# Mutating a nanobody against a bacterial HEPN domain protein

The target is a bacterial HEPN domain-containing protein, and the sequence used here may be just one domain of it.

Target sequence: MPPEDAGASEAREWLSKARGDLRAAEHGATAQPPITGDMVFHAQQVVEKSLKAFLSRHEVPFRKTHNLVELGEQSARLEPDLEPLLRKAAYLTEYSWRFRYPGDAEEPDIDEAREAVDLAAEVLEAILDRIPEPRS

The binder is a nanobody with this starting sequence: QVKLQESGGGLVQPGGSLRLSCASSVPLTSEDISGWYRQAPGKQRELVAGIAGNRPYFYADSVKGRFTISRDDAKNTVFLQMNSLTTEDTAVYYCNAGIERGDSDRRYWGQGTQVTVSS

The two are predicted to dock like this:
Amino acid sequence: MPPEDAGASEAREWLSKARGDLRAAEHGATAQPPITGDMVFHAQQVVEKSLKAFLSRHEVPFRKTHNLVELGEQSARLEPDLEPLLRKAAYLTEYSWRFRYPGDAEEPDIDEAREAVDLAAEVLEAILDRIPEPRS
Amino acid sequence: QVKLQESGGGLVQPGGSLRLSCASSVPLTSEDISGWYRQAPGKQRELVAGIAGNRPYFYADSVKGRFTISRDDAKNTVFLQMNSLTTEDTAVYYCNAGIERGDSDRRYWGQGTQVTVSS
């Protein structure tokens, strides 16, 4: 496998998974009632996988982590223009654990969940704009 | 095994200040995410401030400019400095930390400390 294709191939796989998470989040929004916990969980996953795609494309190693602050800082070092958006999205990190512990809060309301999904979609689009699709 | 102990809560007048401390029984690393949450009666628990390593990454809009989260790794302690307090800040405040060991995340909560701002 040529080394110049490894990062692009890996990035494509991460992006495919991120798109799947966005689709799952949007499906949760159409449920009656909406499945807001799933929406925000998948929103966090969209951002995580989008950033892993970006780092893979640039051959930057990263940890197996849900930490969007860490991944966002790595990504912003490569592309400083992303920093304001990724800082805004960093709070989505809490959705990787917010509903997993006894005594944790009720699932978010629909407005909170919609905002999370919209922000995640914005991150994915920003990453897609910075990862050109190869034709060959 | 991991214990988080909050302190520094209490009764304070509007406009006053409090400093909350959260001591961890184990070292916190640059990869650990910590935060302060609060829950007022009848409300959902909300993230007030978050810190990753020594870098704050989040403040709720209602506390921006008044609250500062910080961390002292030598003391394994996370702080929340709360200034210009209002009655809307009355809540139980909880410390939370994720402590990574190998490939797994584990999240820990303190028992909470009451902050009461009385007018």

Residues are numbered sequentially along each chain, not by an antibody scheme. The site on the target combines helical residues (V69, E73, A90, Y91, T93, E94 and W97) with loop residues (R63, H66, N67, R98, R100, Y101, E106 and E107). Nothing here has been measured: both structures and outcomes are computed predictions.

At the start, the binder's CDR1 pairs E31 with target R63 and rests I33 against target T93 and W97. In CDR2, R55 forms a salt bridge with target E73, Y57 lies across target V69, A90 and Y91, and F58 also meets Y91. CDR3 places R107 against target W97, while framework residues Y37 and Q44 hydrogen-bond to target E94 and E106, respectively.

Each mutant is made from, and compared with, the best design so far, called the template.

## A52S

The predicted outcome of A52S is a gain in binding to the target. The alanine in CDR2 only grazes target V69, whereas serine settles against it. Serine adds just a hydroxyl group, so it plausibly fills a small gap without crowding its neighbors. This mutant becomes the template.

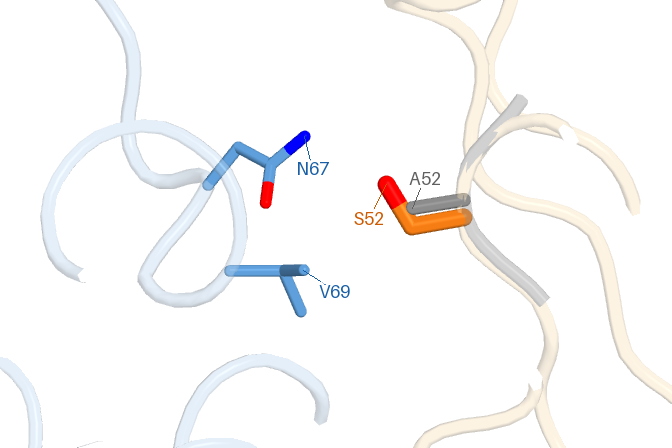
A52S beside target N67 and V69, with the old side chain in gray, the new one in orange and target residues in blue. Here and below, any dashes link polar atoms that lie close in one sampled model; a bond that most other predictions lack is treated as absent in the text.

## P56V

If P56V is tested, it should come out about level with the template. Neither proline nor valine at this CDR2 position keeps a lasting contact with the target, and the loop appears to tolerate losing proline's rigid ring. The mutation is not kept.

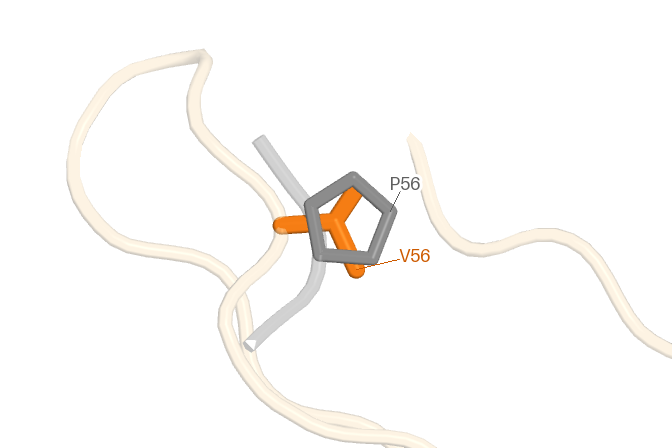
P56V, with no target residue near enough to be drawn.

## I33F and Y57I

With I33F and Y57I, the binder is predicted to bind much less strongly. In the template, I33 of CDR1 touches target N67 and W97, and Y57 covers target V69, A90 and Y91. The mutant cannot be placed reliably on the target. Phenylalanine may be too bulky, or isoleucine too short to replace a ring, but this pair cannot separate the two effects. Both mutations are discarded.

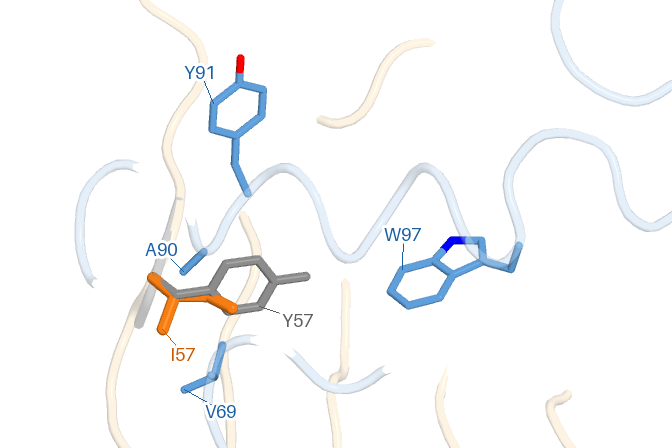
Y57I laid onto the template's pose, near target V69, A90, Y91 and W97.

## D105W

D105W weakens predicted binding. The aspartate in CDR3 makes only glancing contact with target R100, and with tryptophan no dependable binding arrangement emerges. A small acidic side chain may suit the neighborhood of this arginine better than a large neutral ring. The template stands.

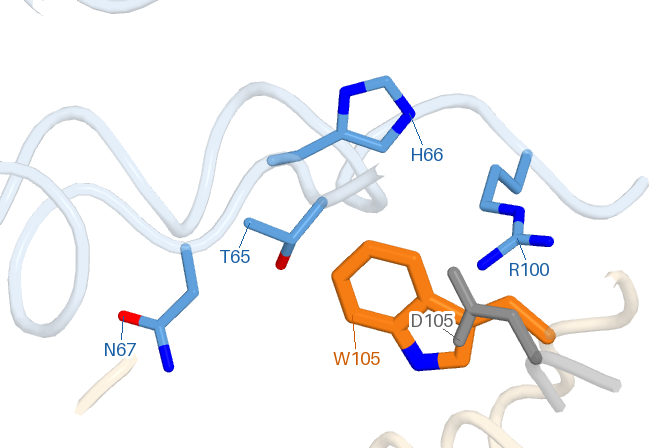
D105W laid onto the template's pose, near target T65, H66, N67 and R100.

## E31Q

The computed outcome of E31Q is a gain in binding. Glutamate in CDR1 lies against target R63 and forms a salt bridge with it; glutamine, similar in size but neutral, only brushes target R63, N67 and E70. Meanwhile, hydrogen bonds appear in the framework, from binder Q44 to the backbone of target E107 and from the backbone of binder R45 to target R98.

Releasing the salt bridge may let the nanobody seat itself better elsewhere, which is a reason to judge a mutation across the whole interface. E31Q joins A52S in the template.

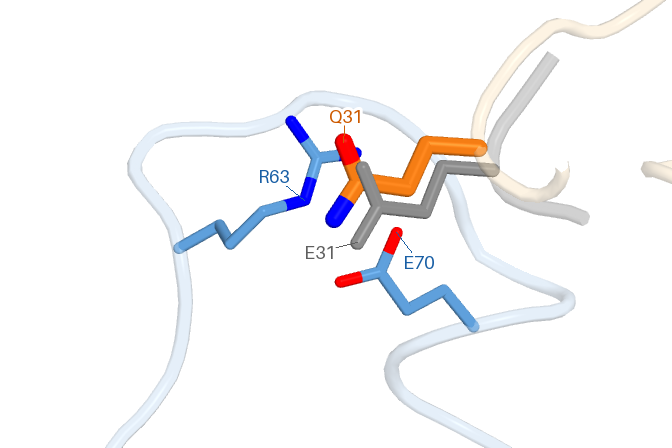
E31Q beside target R63 and E70.

## Q31D and F58W

A mutant carrying Q31D and F58W should come out behind the template. Aspartate restores a negative charge to CDR1 without restoring the salt bridge, and merely skims target R63 and N67. Tryptophan in CDR2 leans on target Y91 as phenylalanine does, and binder R45 gains a contact with target A105. These contacts do not explain the loss or assign it to either mutation. Neither is kept.

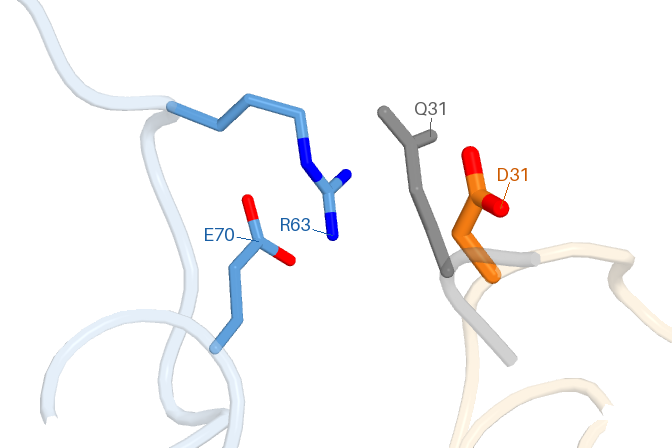
Q31D beside target R63 and E70.

## F58Q

With F58Q alone, the binder is expected to bind less strongly. Glutamine still lies against target Y91, but binder Q44 loses its hydrogen bond to the backbone of target E107. A flexible polar amide may be a poor partner for the tyrosine ring, taking up space while offering little in return. The template is unchanged.

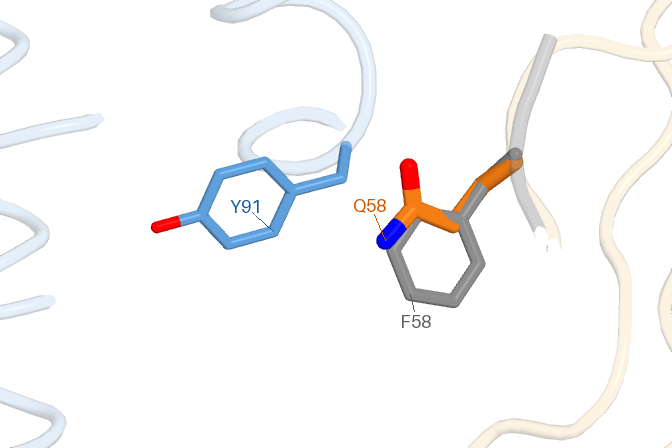
F58Q beside target Y91.

## Y57W

Y57W greatly weakens modelled binding. In the current template, this CDR2 tyrosine rests on target V69 and A90; with tryptophan, the binder finds no convincing position. Being aromatic is evidently not enough, and the larger fused ring may fit this surface poorly. Tyrosine stays.

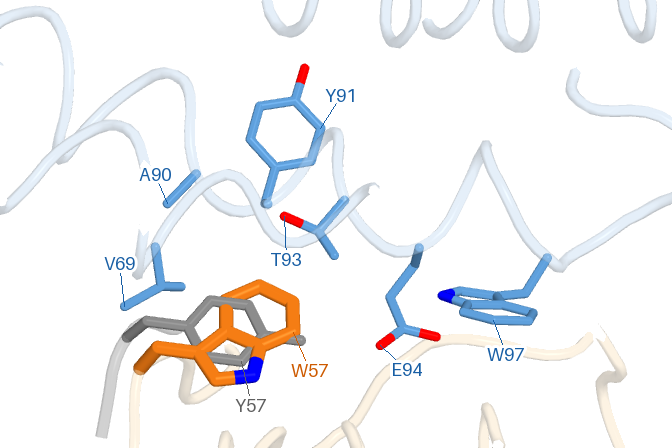
Y57W among target V69, A90, Y91, T93, E94 and W97.

## Y57M

The predicted outcome of Y57M is a large loss of binding. Methionine is hydrophobic and flexible, yet putting it in place of the ring that covers target V69 and A90 leaves the complex poorly defined. Taken with the tryptophan result, this suggests that the position needs tyrosine's particular shape, and perhaps its hydroxyl. The mutation is dropped.

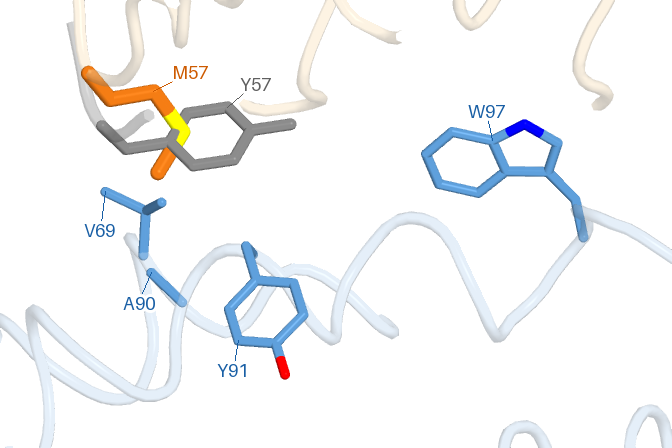
Y57M near target V69, A90, Y91 and W97.

## F58Y and D105S

If F58Y and D105S are tested together, they should fall behind the template. Tyrosine preserves the CDR2 contact with target Y91. In CDR3, aspartate lightly touches target H66, and serine lightly touches both H66 and Y101. Nearby, binder E100 gains packing and a hydrogen bond with target T65, and binder D103 forms a salt bridge with target K64.

Added contacts therefore need not mean a better design. Losing the charge at position 105 may matter, but neither mutation is isolated here, and neither is carried forward.

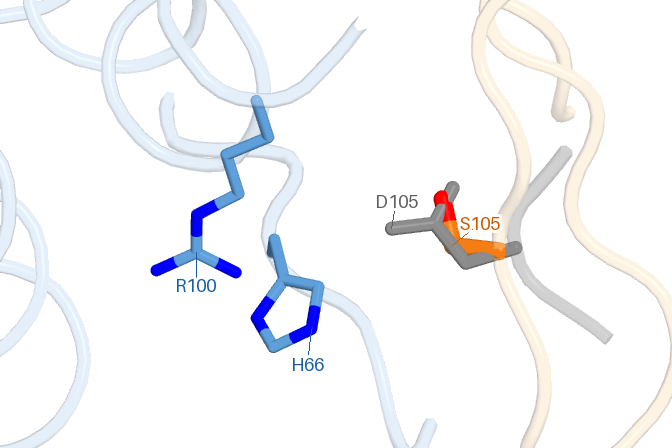
D105S beside target H66 and R100.

## D105Y and R107S

With D105Y and R107S, the binder is predicted to bind far less strongly. In the template, D105 grazes target H66 and R107 lies against target W97; the mutant has no trustworthy placement. CDR3 loses an acid and a base together, and either loss, or the bulk of the new ring, could be responsible. The template keeps both original residues.

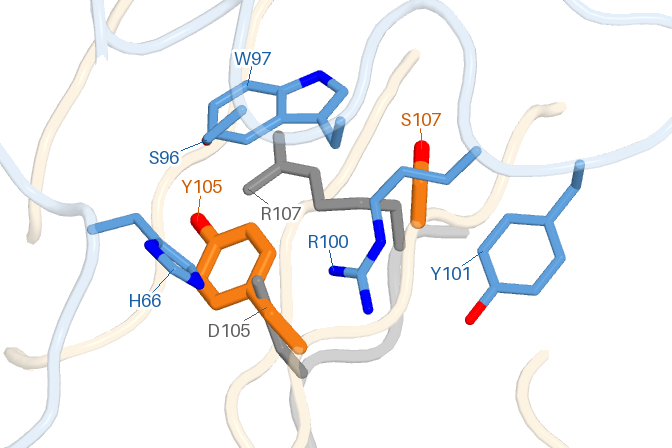
D105Y and R107S near target H66, S96, W97, R100 and Y101.

## R107L

R107L weakens computed binding. Leucine maintains the contact with target W97, and binder E100 now also reaches that ring and hydrogen-bonds to target T65 and the backbone of H66. However, the backbone of binder R45 loses its hydrogen bond to target R98. Arginine can lay a flat, positively charged group over an aromatic ring, and it complements acids such as target E94, so a purely hydrophobic replacement may do only part of its job. Arginine is retained.

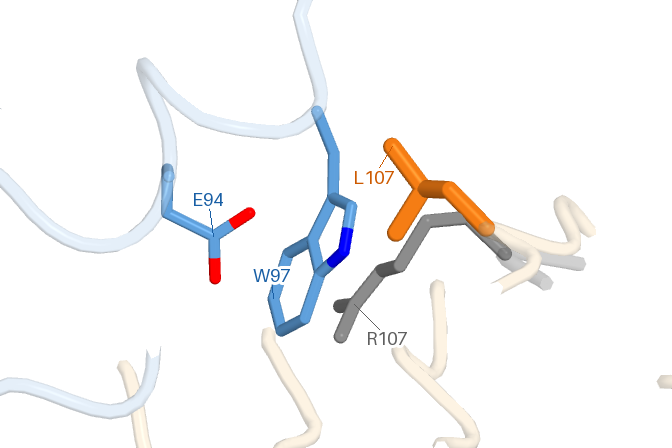
R107L beside target E94 and W97.

## R55I and F58G

The predicted outcome of R55I with F58G is a large gain in binding. At position 55, the salt bridge to target E73 gives way to isoleucine nestled against target V69 and E73. At position 58, glycine leaves only a trace of the former contact with target Y91. Between them in CDR2, Y57 gains packing and a hydrogen bond with target E94, while framework Q44 gains a hydrogen bond to the backbone of target E106.

Isoleucine plausibly suits the nonpolar surface of V69, and removing the phenyl ring may give Y57 room to settle. Neither mutation is tried alone, so the credit belongs to the pair. Both enter the template.

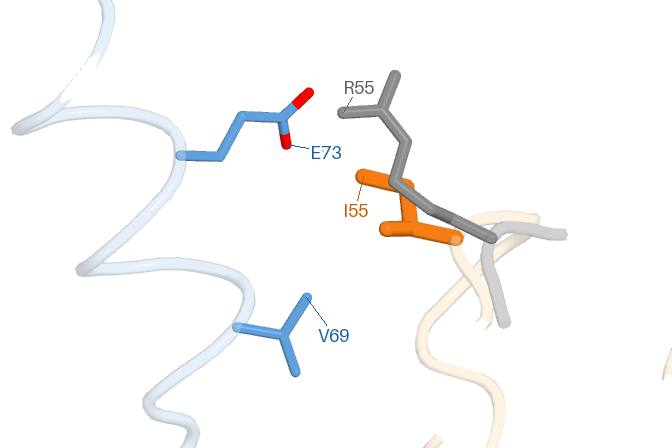
R55I beside target V69 and E73.

## G58Q and R106E

A mutant with G58Q and R106E should come out far behind the new template. Glutamine restores close contact with target Y91, but the binder shifts, and framework Y37 loses both its hydrogen bond to target E94 and its packing against target W97 and R98. Binder position 106, in CDR3, has no persistent target contact as either arginine or glutamate. A side chain at 58 may displace the binder, although the charge reversal could also act indirectly. Both mutations are set aside.

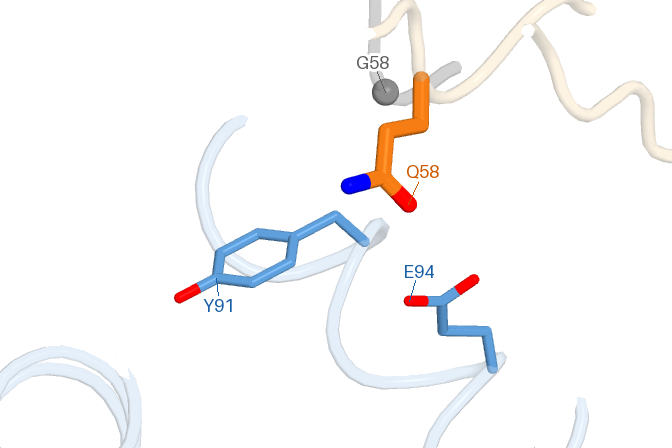
G58Q beside target Y91 and E94.

## D105L

With D105L, the binder is expected to bind less strongly. In this template, D105 is fully engaged: it forms a salt bridge with target R100, lies against target Y101 and hydrogen-bonds to that tyrosine through its own backbone. Leucine contacts target W97 instead, and binder Q44 loses its hydrogen bond to the backbone of target E106. The new hydrophobic contact apparently cannot repay the lost polar ones, in keeping with the earlier mutants that remove this acid. Aspartate stays.

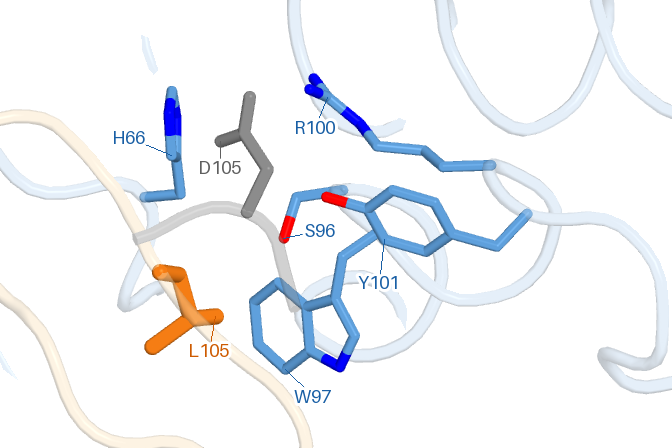
D105L near target H66, S96, W97, R100 and Y101.

## D103W

D103W leaves predicted binding essentially unchanged. This CDR3 aspartate has no regular partner on the target, whereas tryptophan reaches target H66. The added contact may be too peripheral or exposed to contribute much, and the mutation is not adopted.

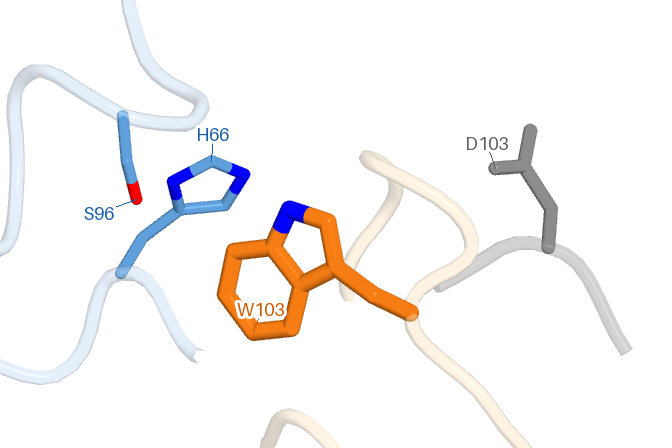
D103W near target H66 and S96, with the template laid onto the mutant's pose.

## Y57W alongside I55 and G58

The modelled outcome of Y57W in the current template is again a large loss of binding. Tyrosine now spans target V69, A90, Y91 and E94 and hydrogen-bonds to E94, while the tryptophan mutant cannot be positioned with confidence. Changing its CDR2 neighbors does not appear to accommodate the larger ring, which also lacks tyrosine's hydroxyl. The template stands.

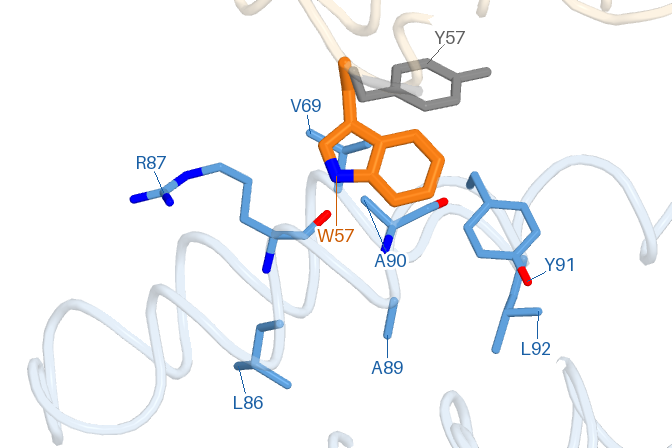
Y57W laid onto the template's pose, near target residues including V69, A90 and Y91.

## S52N and D103S

If S52N and D103S are tested together, they should come out far behind the template. Binder S52 now hydrogen-bonds to target N67 while touching target V69, and D103 has no stable contact. The mutant yields no reliable complex. Because position 103 tolerates even tryptophan, crowding by asparagine at 52 is the likelier cause, though it is not tested alone. Neither mutation is kept.

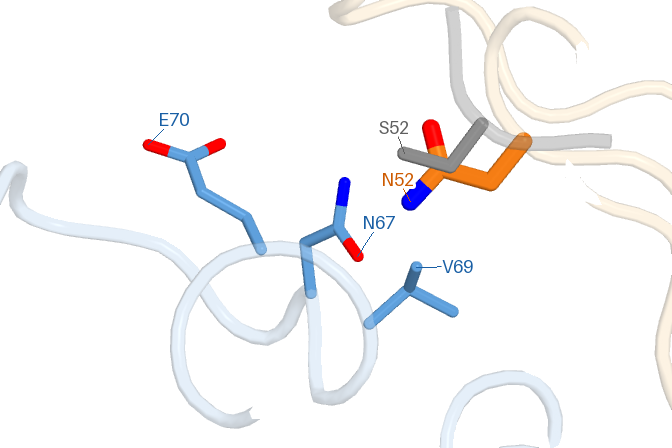
S52N near target N67, V69 and E70.

## The design with E31Q, A52S, R55I and F58G

The best design overall carries E31Q, A52S, R55I and F58G. It is predicted to bind far better than the starting nanobody, and its interface is modelled with confidence.

Final sequence: QVKLQESGGGLVQPGGSLRLSCASSVPLTSQDISGWYRQAPGKQRELVAGISGNIPYGYADSVKGRFTISRDDAKNTVFLQMNSLTTEDTAVYYCNAGIERGDSDRRYWGQGTQVTVSS

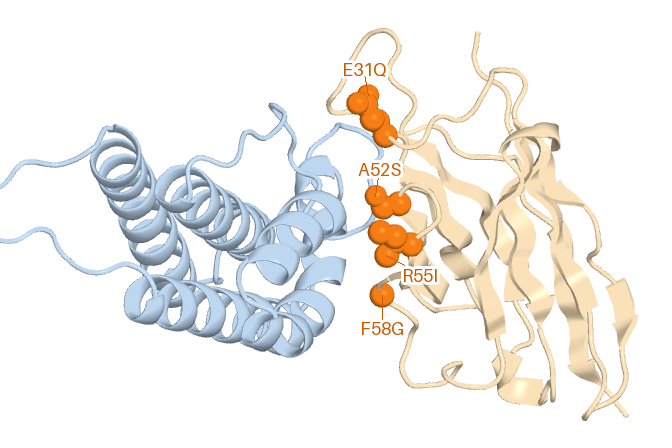
The whole final complex, with the target in pale blue, the binder in pale orange and the side chains that differ from the start as orange spheres.

## What this target wants from a binder

The predictions favor a compact CDR2 built around Y57, whose ring covers target V69, A90 and Y91 and whose hydroxyl can bond to target E94. Beside it, they favor a small polar serine at 52, facing target N67 and V69, and a hydrophobic isoleucine at 55 paired with glycine at 58. In CDR1, neutral glutamine at 31 is preferred to glutamate against target R63, and I33 rests on target N67.

In CDR3, the predictions favor aspartate at 105 for target R100 and Y101, and arginine at 107, which lies on target W97 and forms a salt bridge with target E94 in the final design. Binder Y37, N96 and W109 also surround target W97, binder Y37 and L47 meet target E94, and binder Q44 bonds to target E106. These mostly framework positions are never mutated, so their preferences remain untested.

The predictions argue against replacing binder Y57, even with another aromatic residue, and against trading the charges of D105 or R107 for hydrophobic bulk. Less certainly, since the evidence comes from paired mutations, they argue against enlarging S52 or G58. The mutations tried singly at binder positions 56 and 103 make little difference. Overall, they favor a close fit around target V69, E94 and W97 over simply adding bulk or salt bridges.